# Editing an antibody Fv against a Streptomyces isomerase

The binder covered two helical stretches and their neighbouring loops on 5-carboxymethyl-2-hydroxymuconate Delta-isomerase from an unclassified Streptomyces, a surface where leucines lay among charged and small polar side chains.

Target sequence: MPHITIDYSADLDDAFDRRGFAAELHPLVARTISTSAAACKTRLRRVGETLVGEEAADTPLVHITVALMPGRTPEVRALLTESVLALLAEHLKPADGIRVETSVETREIDPSYRKS

Starting Fv: VH: QVQLQQSGPEDVKPGASVKISCKASGYSISPFQIDWNWVKQSPGKGLEWLAHITFYVREFYNPSLKSRATLTVDKSSSTVYLELRSLTSEDSSVYYCARSDWDGTYSGTKYWGQGTTVTVSS VL: DIVMTQTPSSLPVSLGDQASISCRSSQSLLLFNGYNYLEWYLQKPGQSPKLLIYKASNRYSGVPDRFSGSGSGTDFTLKISRVEAEDLGIYYCFQNSLTSATFGAGTKLELK

Structure prediction before any mutation:
């Protein structure tokens, strides 16, 4: 049921343990928002170019969106974004001096949602 | 099995602070599979939840104590702490740490420390 | 905050009796995964609480089958089919959300 989208910079191919992250991500999301890990669906989207602020050079990014059905409190959603962000940091090993910009958000899915 | 060992009893004066420790030993799992709780029990009274840290990420406090209590974690030693400040006689209680592990499925708060007695007396 | 109302406060029994303890929450404990995150504990004098039931109806490992939990939403019950001496003590219900938690006031199970 939760749809998780991970947009990550191609520069992070060797620095981001995507499979290890996903293996911990689904149980963490499921526990935090009271759903099942089997219901979590993650799509990894590799982004060839990123531009951050007013800088011309590419800054590596990871942005995660967790789309979930309504009914969770703001406190639960904040716990979710903070927890996913902390987990992400454990799975990023960039080269020294390289700062990766990371962010996590939630989105509530419209009640018209249906799945097969 | 996980075992929780708490620090020993404290006998302190009003206005003081105490810092209670709770060290886990035994089976080791990811920090993102662990929830910690602190629970208070005053003499002759029931259990009162005080504080919770979820996945070593975020602390939640009982509103009655949030300004006087601080929960911290030392991940390297698997030790959680509860600091209580500005103690009064109403803080004389047994304090328990308790832990839930989410290693596959949730099965409740199954690990409890032995309790730490705090006595606040003038 | 979720208020947990536990009744009775004291339950005198004879050994071999059936015992029933009620716990009511001020808000539904039924979550999106279909589970109620309600737990039952037994505490004996001088001891830490011991987990009996989690998710309203699941017995924790090693808990005898004379203990059963039931209920959903706001109303929950712990039953002991045949009380034994080792069952005497104080029972607590407990709701545990990831952002807060609340105990019931306790029920003392004691001999008549």
């Amino acid at each position: 049921m939760p749809h998780i989208t991970i947009d990550y910079s191609a520069d992070l191919d060797d620095a981001f343990d995507r499979r290890g992250f996903a293996a911990e991500l689904h149980p963490l999301v499921a526990r935090t928002i009271s759903t099942s890990a089997a219901a979590c669906k993650t799509r990894l989207r590799r982004v060839g170019e990123t531009l951050v602020g007013e800088e011309a050079a590419d800054t590596p990014l990871v942005h995660i969106t967790v789309a979930l059905m309504p009914g969770r409190t703001p406190e639960v959603r904040a716990l979710l974004t903070e927890s996913v962000l902390a987990l992400l940091a454990e799975h990023l090993k960039p080269a020294d001096g390289i700062r990766v910009e990371t962010s996590v958000e939630t989105r509530e899915i419209d009640p018209s949602y249906r799945k097969s | 099995q996980v075992q929780l060992q708490q620090s020993g009893p404290e006998d302190v004066k009003p206005g003081a602070s105490v810092k209670i420790s709770c060290k886990a030993s035994g089976y080791s799992i990811s920090p993102f599979q662990i929830d910690w709780n602190w629970v208070k029990q005053s003499p002759g009274k029931g259990l009162e939840w005080l504080a919770h840290i979820t996945f070593y990420v975020r602390e939640f406090y009982n509103p009655s104590l949030k300004s006087r209590a601080t929960l911290t974690v030392d991940k390297s030693s698997s030790t959680v702490y509860l600091e209580l400040r500005s103690l009064t006689s109403e803080d004389s209680s047994v304090y328990y740490c308790a832990r839930s592990d989410w290693d596959g499925t949730y099965s409740g708060t199954k690990y409890w420390g032995q309790g730490t007695t705090v006595t606040v007396s003038s | 905050d979720i208020v947990m109302t536990q009744t009775p406060s004291s339950l005198p029994v004879s050994l071999g009796d059936q015992a029933s303890i009620s716990c009511r929450s001020s808000q539904s404990l039924l979550l999106f995964n279909g589970y109620n995150y309600l737990e039952w504990y037994l505490q004996k004098p001088g001891q830490s609480p011991k987990l009996l039931i989690y998710k309203a109806s699941n017995r924790y490992s090693g808990v005898p089958d004379r203990f059963s939990g039931s209920g959903s939403g706001t109303d929950f019950t712990l039953k002991i089919s045949r009380v034994e001496a080792e069952d005497l003590g104080i029972y607590y219900c407990f709701q545990n959300s990831l952002t807060s938690a609340t105990f019931g006031a306790g029920t003392k199970l004691e001999l008549k």

All structures and binding changes here were computed, not measured. Residues are numbered sequentially along each chain, not by an antibody convention. Each design was compared with its parent, the best design up to that point.

## Heavy-chain Q33Y + T54I

As far as predicted binding went, Q33Y + T54I was neutral. In CDR-H1, Q33 had only grazed target R31, whereas tyrosine lay against target P27. In CDR-H2, isoleucine turned a marginal contact with target L79 into nonpolar packing. The added contacts brought no net benefit, and the starting design remained the parent.

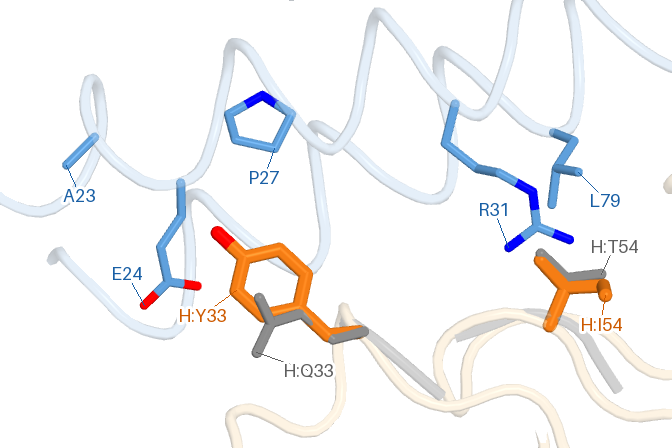
Heavy-chain Q33Y + T54I near target P27, R31 and L79, with old side chains gray, new ones orange and target residues blue. Dashes in these pictures mark polar contacts in a single prediction; some don't hold up in repeat predictions, and the text doesn't count them.

## Heavy-chain T54L + S107P

Predicted binding improved with T54L + S107P. Leucine packed against target L79, which threonine had scarcely reached, while heavy-chain F60 lost its contact there. Position 107, in CDR-H3, made no lasting target contact as serine or proline. Pairing two leucines was chemically sensible, but the proline could have contributed through loop shape. Both edits were carried forward.

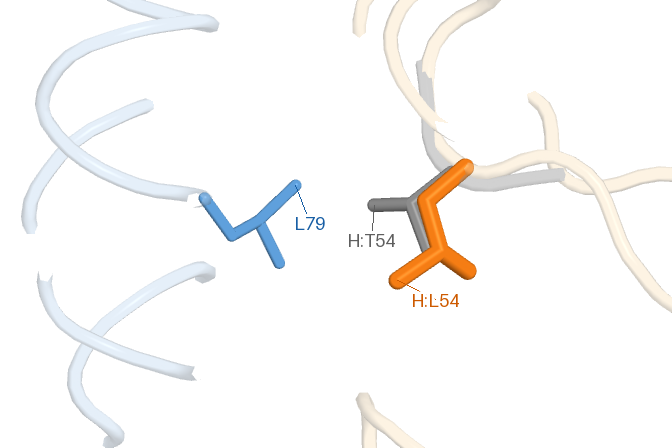
Heavy-chain T54L beside target L79.

## Heavy-chain F32Y

F32Y was a predicted loss for binding. In CDR-H1, F32 had nestled against target L28, A86, L87 and E90, with a backbone hydrogen bond to target R31. Tyrosine hydrogen-bonded to E90 but gave up A86 and the backbone bond. Heavy-chain K75 gained a salt bridge to E90, while heavy-chain L54 and R58 lost packing. The hydroxyl probably disturbed a snug, largely nonpolar fit.

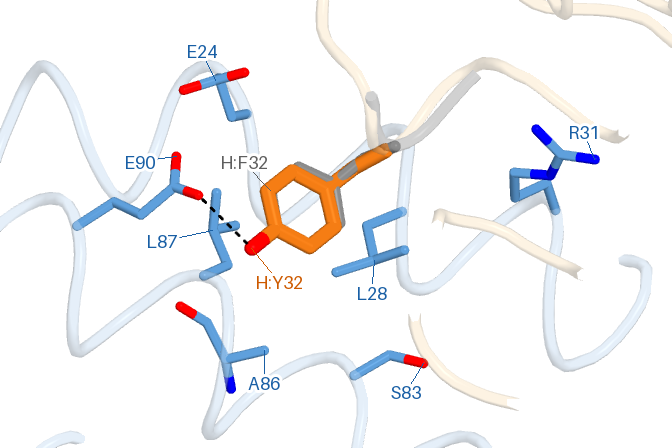
Heavy-chain F32Y among target L28, R31, A86, L87 and E90.

## Heavy-chain R58P

The modelled interface after R58P was plausibly much less stable. In CDR-H2, arginine had packed against target E82 and formed a salt bridge with it. With proline, the complex could not be placed reliably, so no new contacts could be read. Losing the charge pair and constraining the backbone were both possible causes.

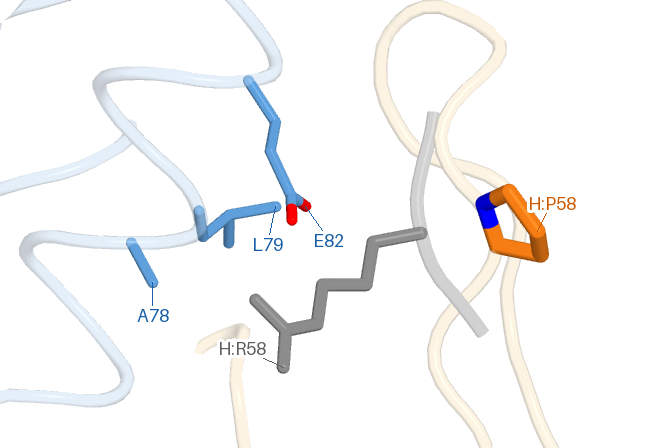
Heavy-chain R58P near target A78, L79 and E82.

## Heavy-chain F32H

For predicted binding, F32H was detrimental. Histidine kept the backbone bond to target R31 and the packing on A86, L87 and E90, and added a hydrogen bond to E90. However, both it and heavy-chain F55 lost target L28. Two polar rings had now bonded to E90 without benefit, suggesting that nonpolar fit mattered more here.

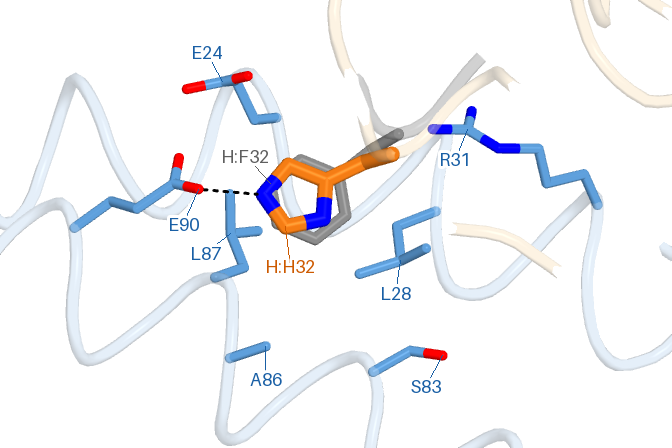
Heavy-chain F32H among target L28, R31, A86, L87 and E90.

## Light-chain F32W

Computed binding worsened with F32W. This CDR-L1 phenylalanine had rested on target loop residues G71 and R72. Tryptophan kept both and also reached target S34 and P70, but heavy-chain R58 lost its packing on target E82. The larger ring may have shifted the Fv, although the contacts did not clearly explain the loss.

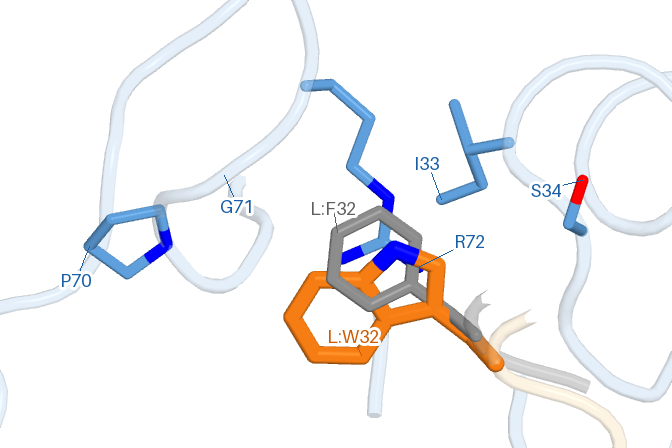
Light-chain F32W beside target S34, P70, G71 and R72.

## Heavy-chain V57N + G104A

V57N + G104A was a large predicted loss. In CDR-H2, valine had packed against target E82 and S83, whereas asparagine held no stable contact. Position 104, in CDR-H3, only brushed target R31 before and after, and heavy-chain F60 regained target L79. The missing valine packing was the likelier cause, though alanine could also have strained its loop.

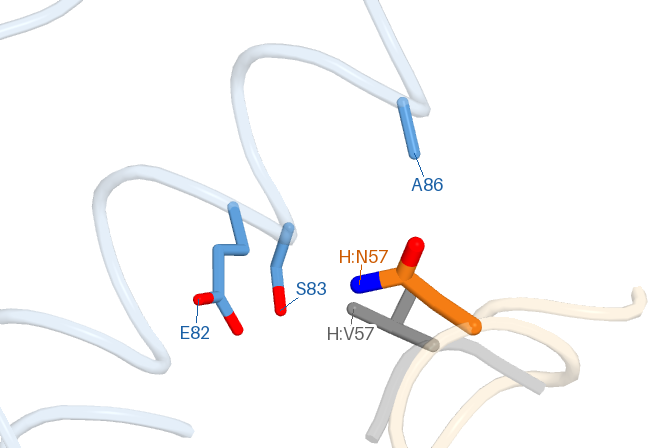
Heavy-chain V57N near target E82, S83 and A86.

## Heavy-chain F32Y + R58F

After F32Y + R58F, the modelled interface was plausibly far less stable. Tyrosine again traded target A86 and the backbone bond to R31 for a bond to E90. F58 lay against target L79, E82 and S83 but could not form the salt bridge. Heavy-chain F60 regained L79, while heavy-chain V57 lost E82 and S83 and light-chain T99 lost target E75. The drop exceeded that for F32Y alone, suggesting that aromatic packing was a poor substitute for arginine.

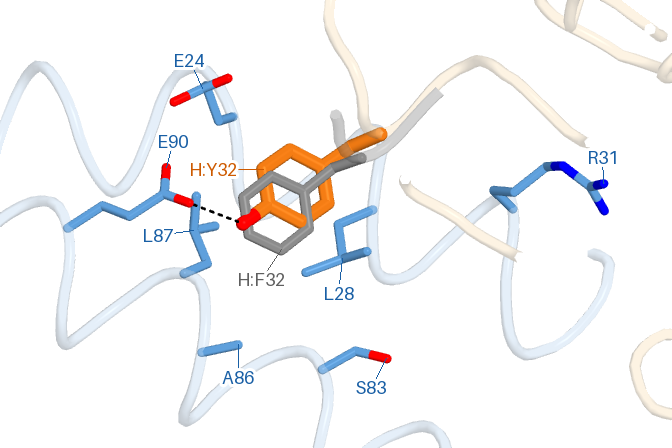
Heavy-chain F32Y among target L28, R31, A86, L87 and E90.

## Heavy-chain F55Y + light-chain T99K

In the prediction, F55Y + T99K was detrimental to binding. In CDR-H2, tyrosine kept phenylalanine's contacts with target L28 and R31, added L79 and S83, and hydrogen-bonded to T32. In CDR-L3, lysine packed on target E75 as threonine had, without forming a salt bridge. Heavy-chain L54 and R58 and light-chain N33 each lost packing, so local gains may have unsettled the wider fit. Neither edit could be blamed alone.

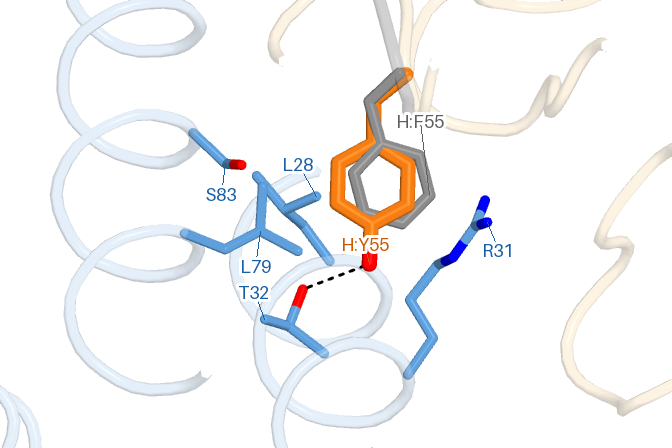
Heavy-chain F55Y among target L28, R31, T32, L79 and S83.

## Light-chain F32G

Predicted binding weakened with F32G. Removing the ring gave up target G71 and R72 and left only a glancing contact with S34. Heavy-chain L54 and R58 also lost packing. With both tryptophan and glycine faring worse, phenylalanine seemed well sized for this loop.

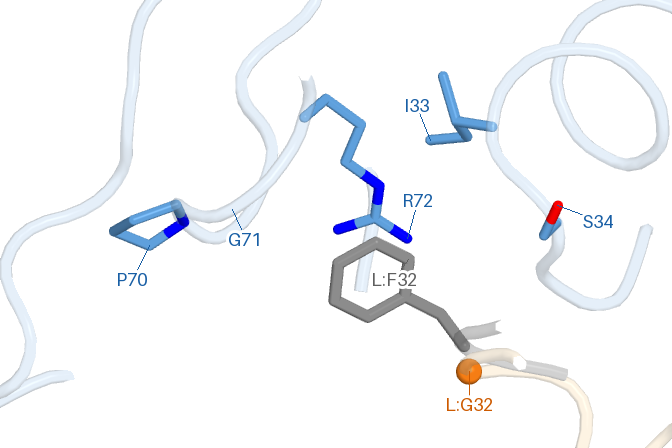
Light-chain F32G near target S34, G71 and R72.

## Heavy-chain Q33Y + light-chain L31G

Q33Y + L31G counted as a loss for computed binding. Tyrosine again exchanged a faint contact with target R31 for packing on P27. In CDR-L1, glycine barely reached target S34, which leucine had packed against. Heavy-chain F55 gained target S83, and light-chain F32 gained a backbone hydrogen bond with S34. Lost leucine packing or a looser loop may have outweighed these gains, though the edits were not separated.

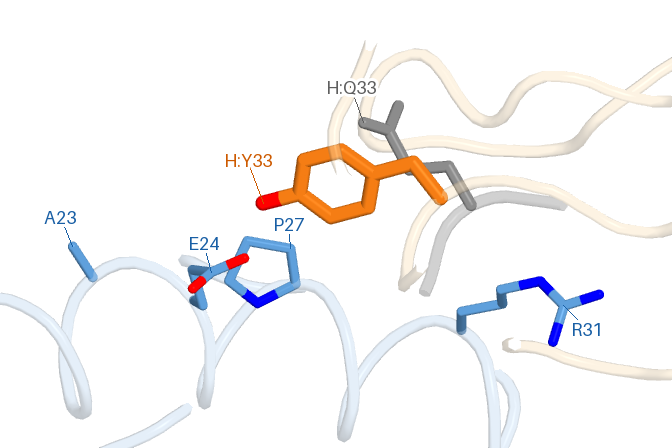
Heavy-chain Q33Y near target P27 and R31.

## Heavy-chain L54I

The modelled interface after L54I was plausibly more stable. Both isomers packed against target L79, and light-chain T99 gained a contact with target V76. Isoleucine branches closer to the backbone, which may have seated the Fv better along this helix. This single edit was carried forward.

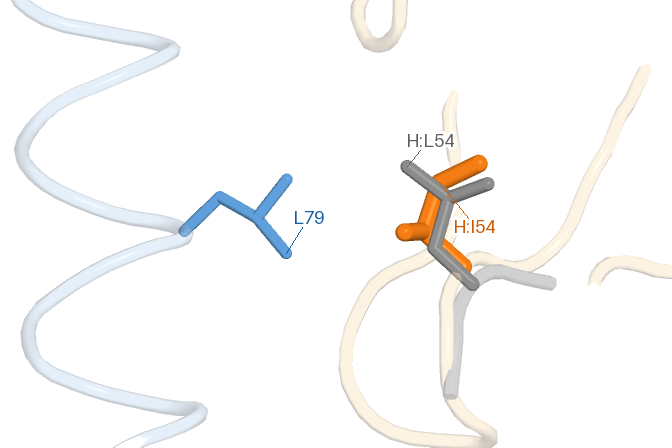
Heavy-chain L54I beside target L79.

## Heavy-chain Q33Y + light-chain L98I

As far as predicted binding went, Q33Y + L98I was beneficial. This time tyrosine packed against target R31 and hydrogen-bonded to it, and heavy-chain T105 also gained R31. In CDR-L3, leucine's packing on target T32 and L79 gave way to light touches on R31, T32, S34 and L79. Closer engagement of R31 was a plausible reason, but earlier Q33Y designs had not improved, so the benefit may have depended on the accompanying residues. Both edits entered the parent.

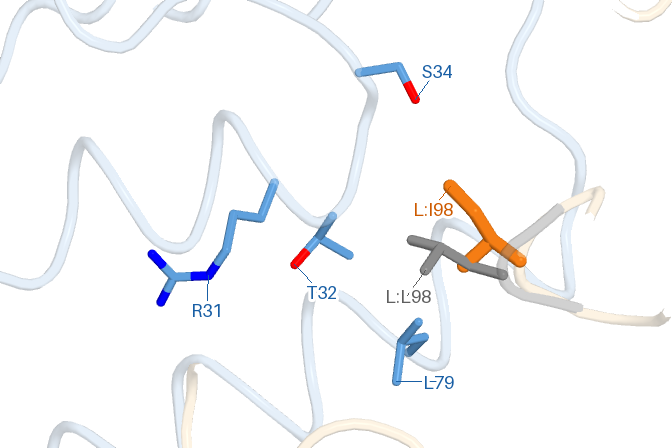
Light-chain L98I near target R31, T32, S34 and L79.

## Heavy-chain V57T + light-chain T99M

Predicted binding worsened sharply with V57T + T99M. T57 kept target E82 but lost S83. M99 retained target E75 and V76 and added T73. Polar replacements for V57 had now accompanied two large drops, and longer side chains at light-chain 99 had appeared in two losses, but always alongside another edit.

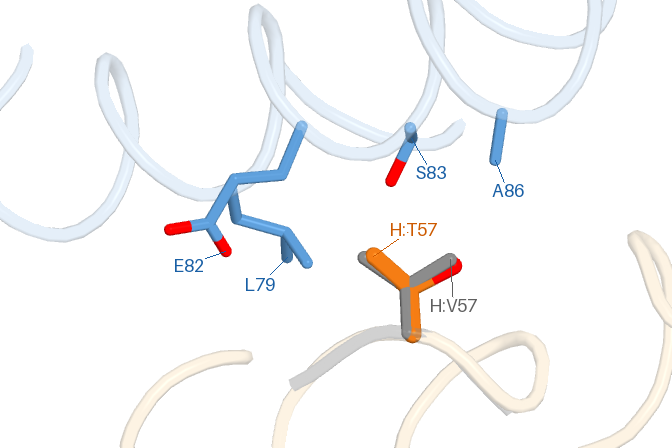
Heavy-chain V57T near target L79, E82, S83 and A86.

## What the predictions favored

The best design carried heavy-chain Q33Y + T54I + S107P and light-chain L98I. Its predicted binding was far better than the start's, with a confidently modelled interface.

Final Fv: VH: QVQLQQSGPEDVKPGASVKISCKASGYSISPFYIDWNWVKQSPGKGLEWLAHIIFYVREFYNPSLKSRATLTVDKSSSTVYLELRSLTSEDSSVYYCARSDWDGTYPGTKYWGQGTTVTVSS VL: DIVMTQTPSSLPVSLGDQASISCRSSQSLLLFNGYNYLEWYLQKPGQSPKLLIYKASNRYSGVPDRFSGSGSGTDFTLKISRVEAEDLGIYYCFQNSITSATFGAGTKLELK

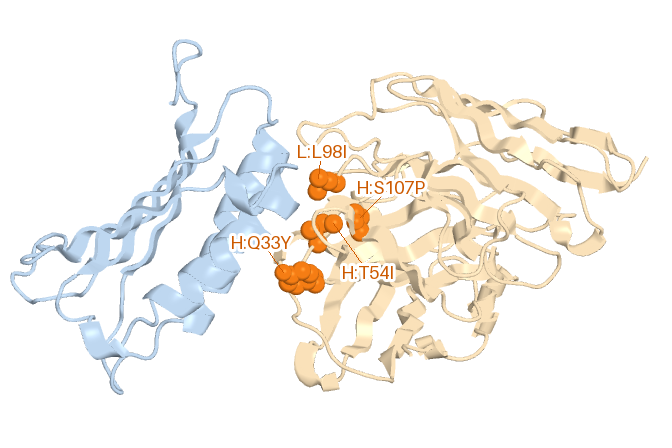
The final complex, with the target pale blue, the binder pale orange and side chains that differ from the start as orange spheres.

On the heavy chain, the predictions favored a nonpolar ring at 32 against target L28, A86 and L87, isoleucine at 54 against L79, and arginine at 58 paired with E82. Less directly, they supported valine at 57 against E82 and S83. Target R31 was surrounded by heavy-chain Y33, F55, W102 and T105, offering aromatic packing and a hydrogen bond.

On the light chain, they favored phenylalanine at 32 against target G71 and R72. The best design also kept L31 and N33 against target S34, and the small T99 against E75 and V76.

The predictions argued against polar rings at heavy-chain 32, proline or phenylalanine in place of heavy-chain R58, and tryptophan or glycine at light-chain 32. Paired edits also cast doubt on polar residues at heavy-chain 57 and long ones at light-chain 99. Extra contacts were often a poor trade when established packing was lost elsewhere.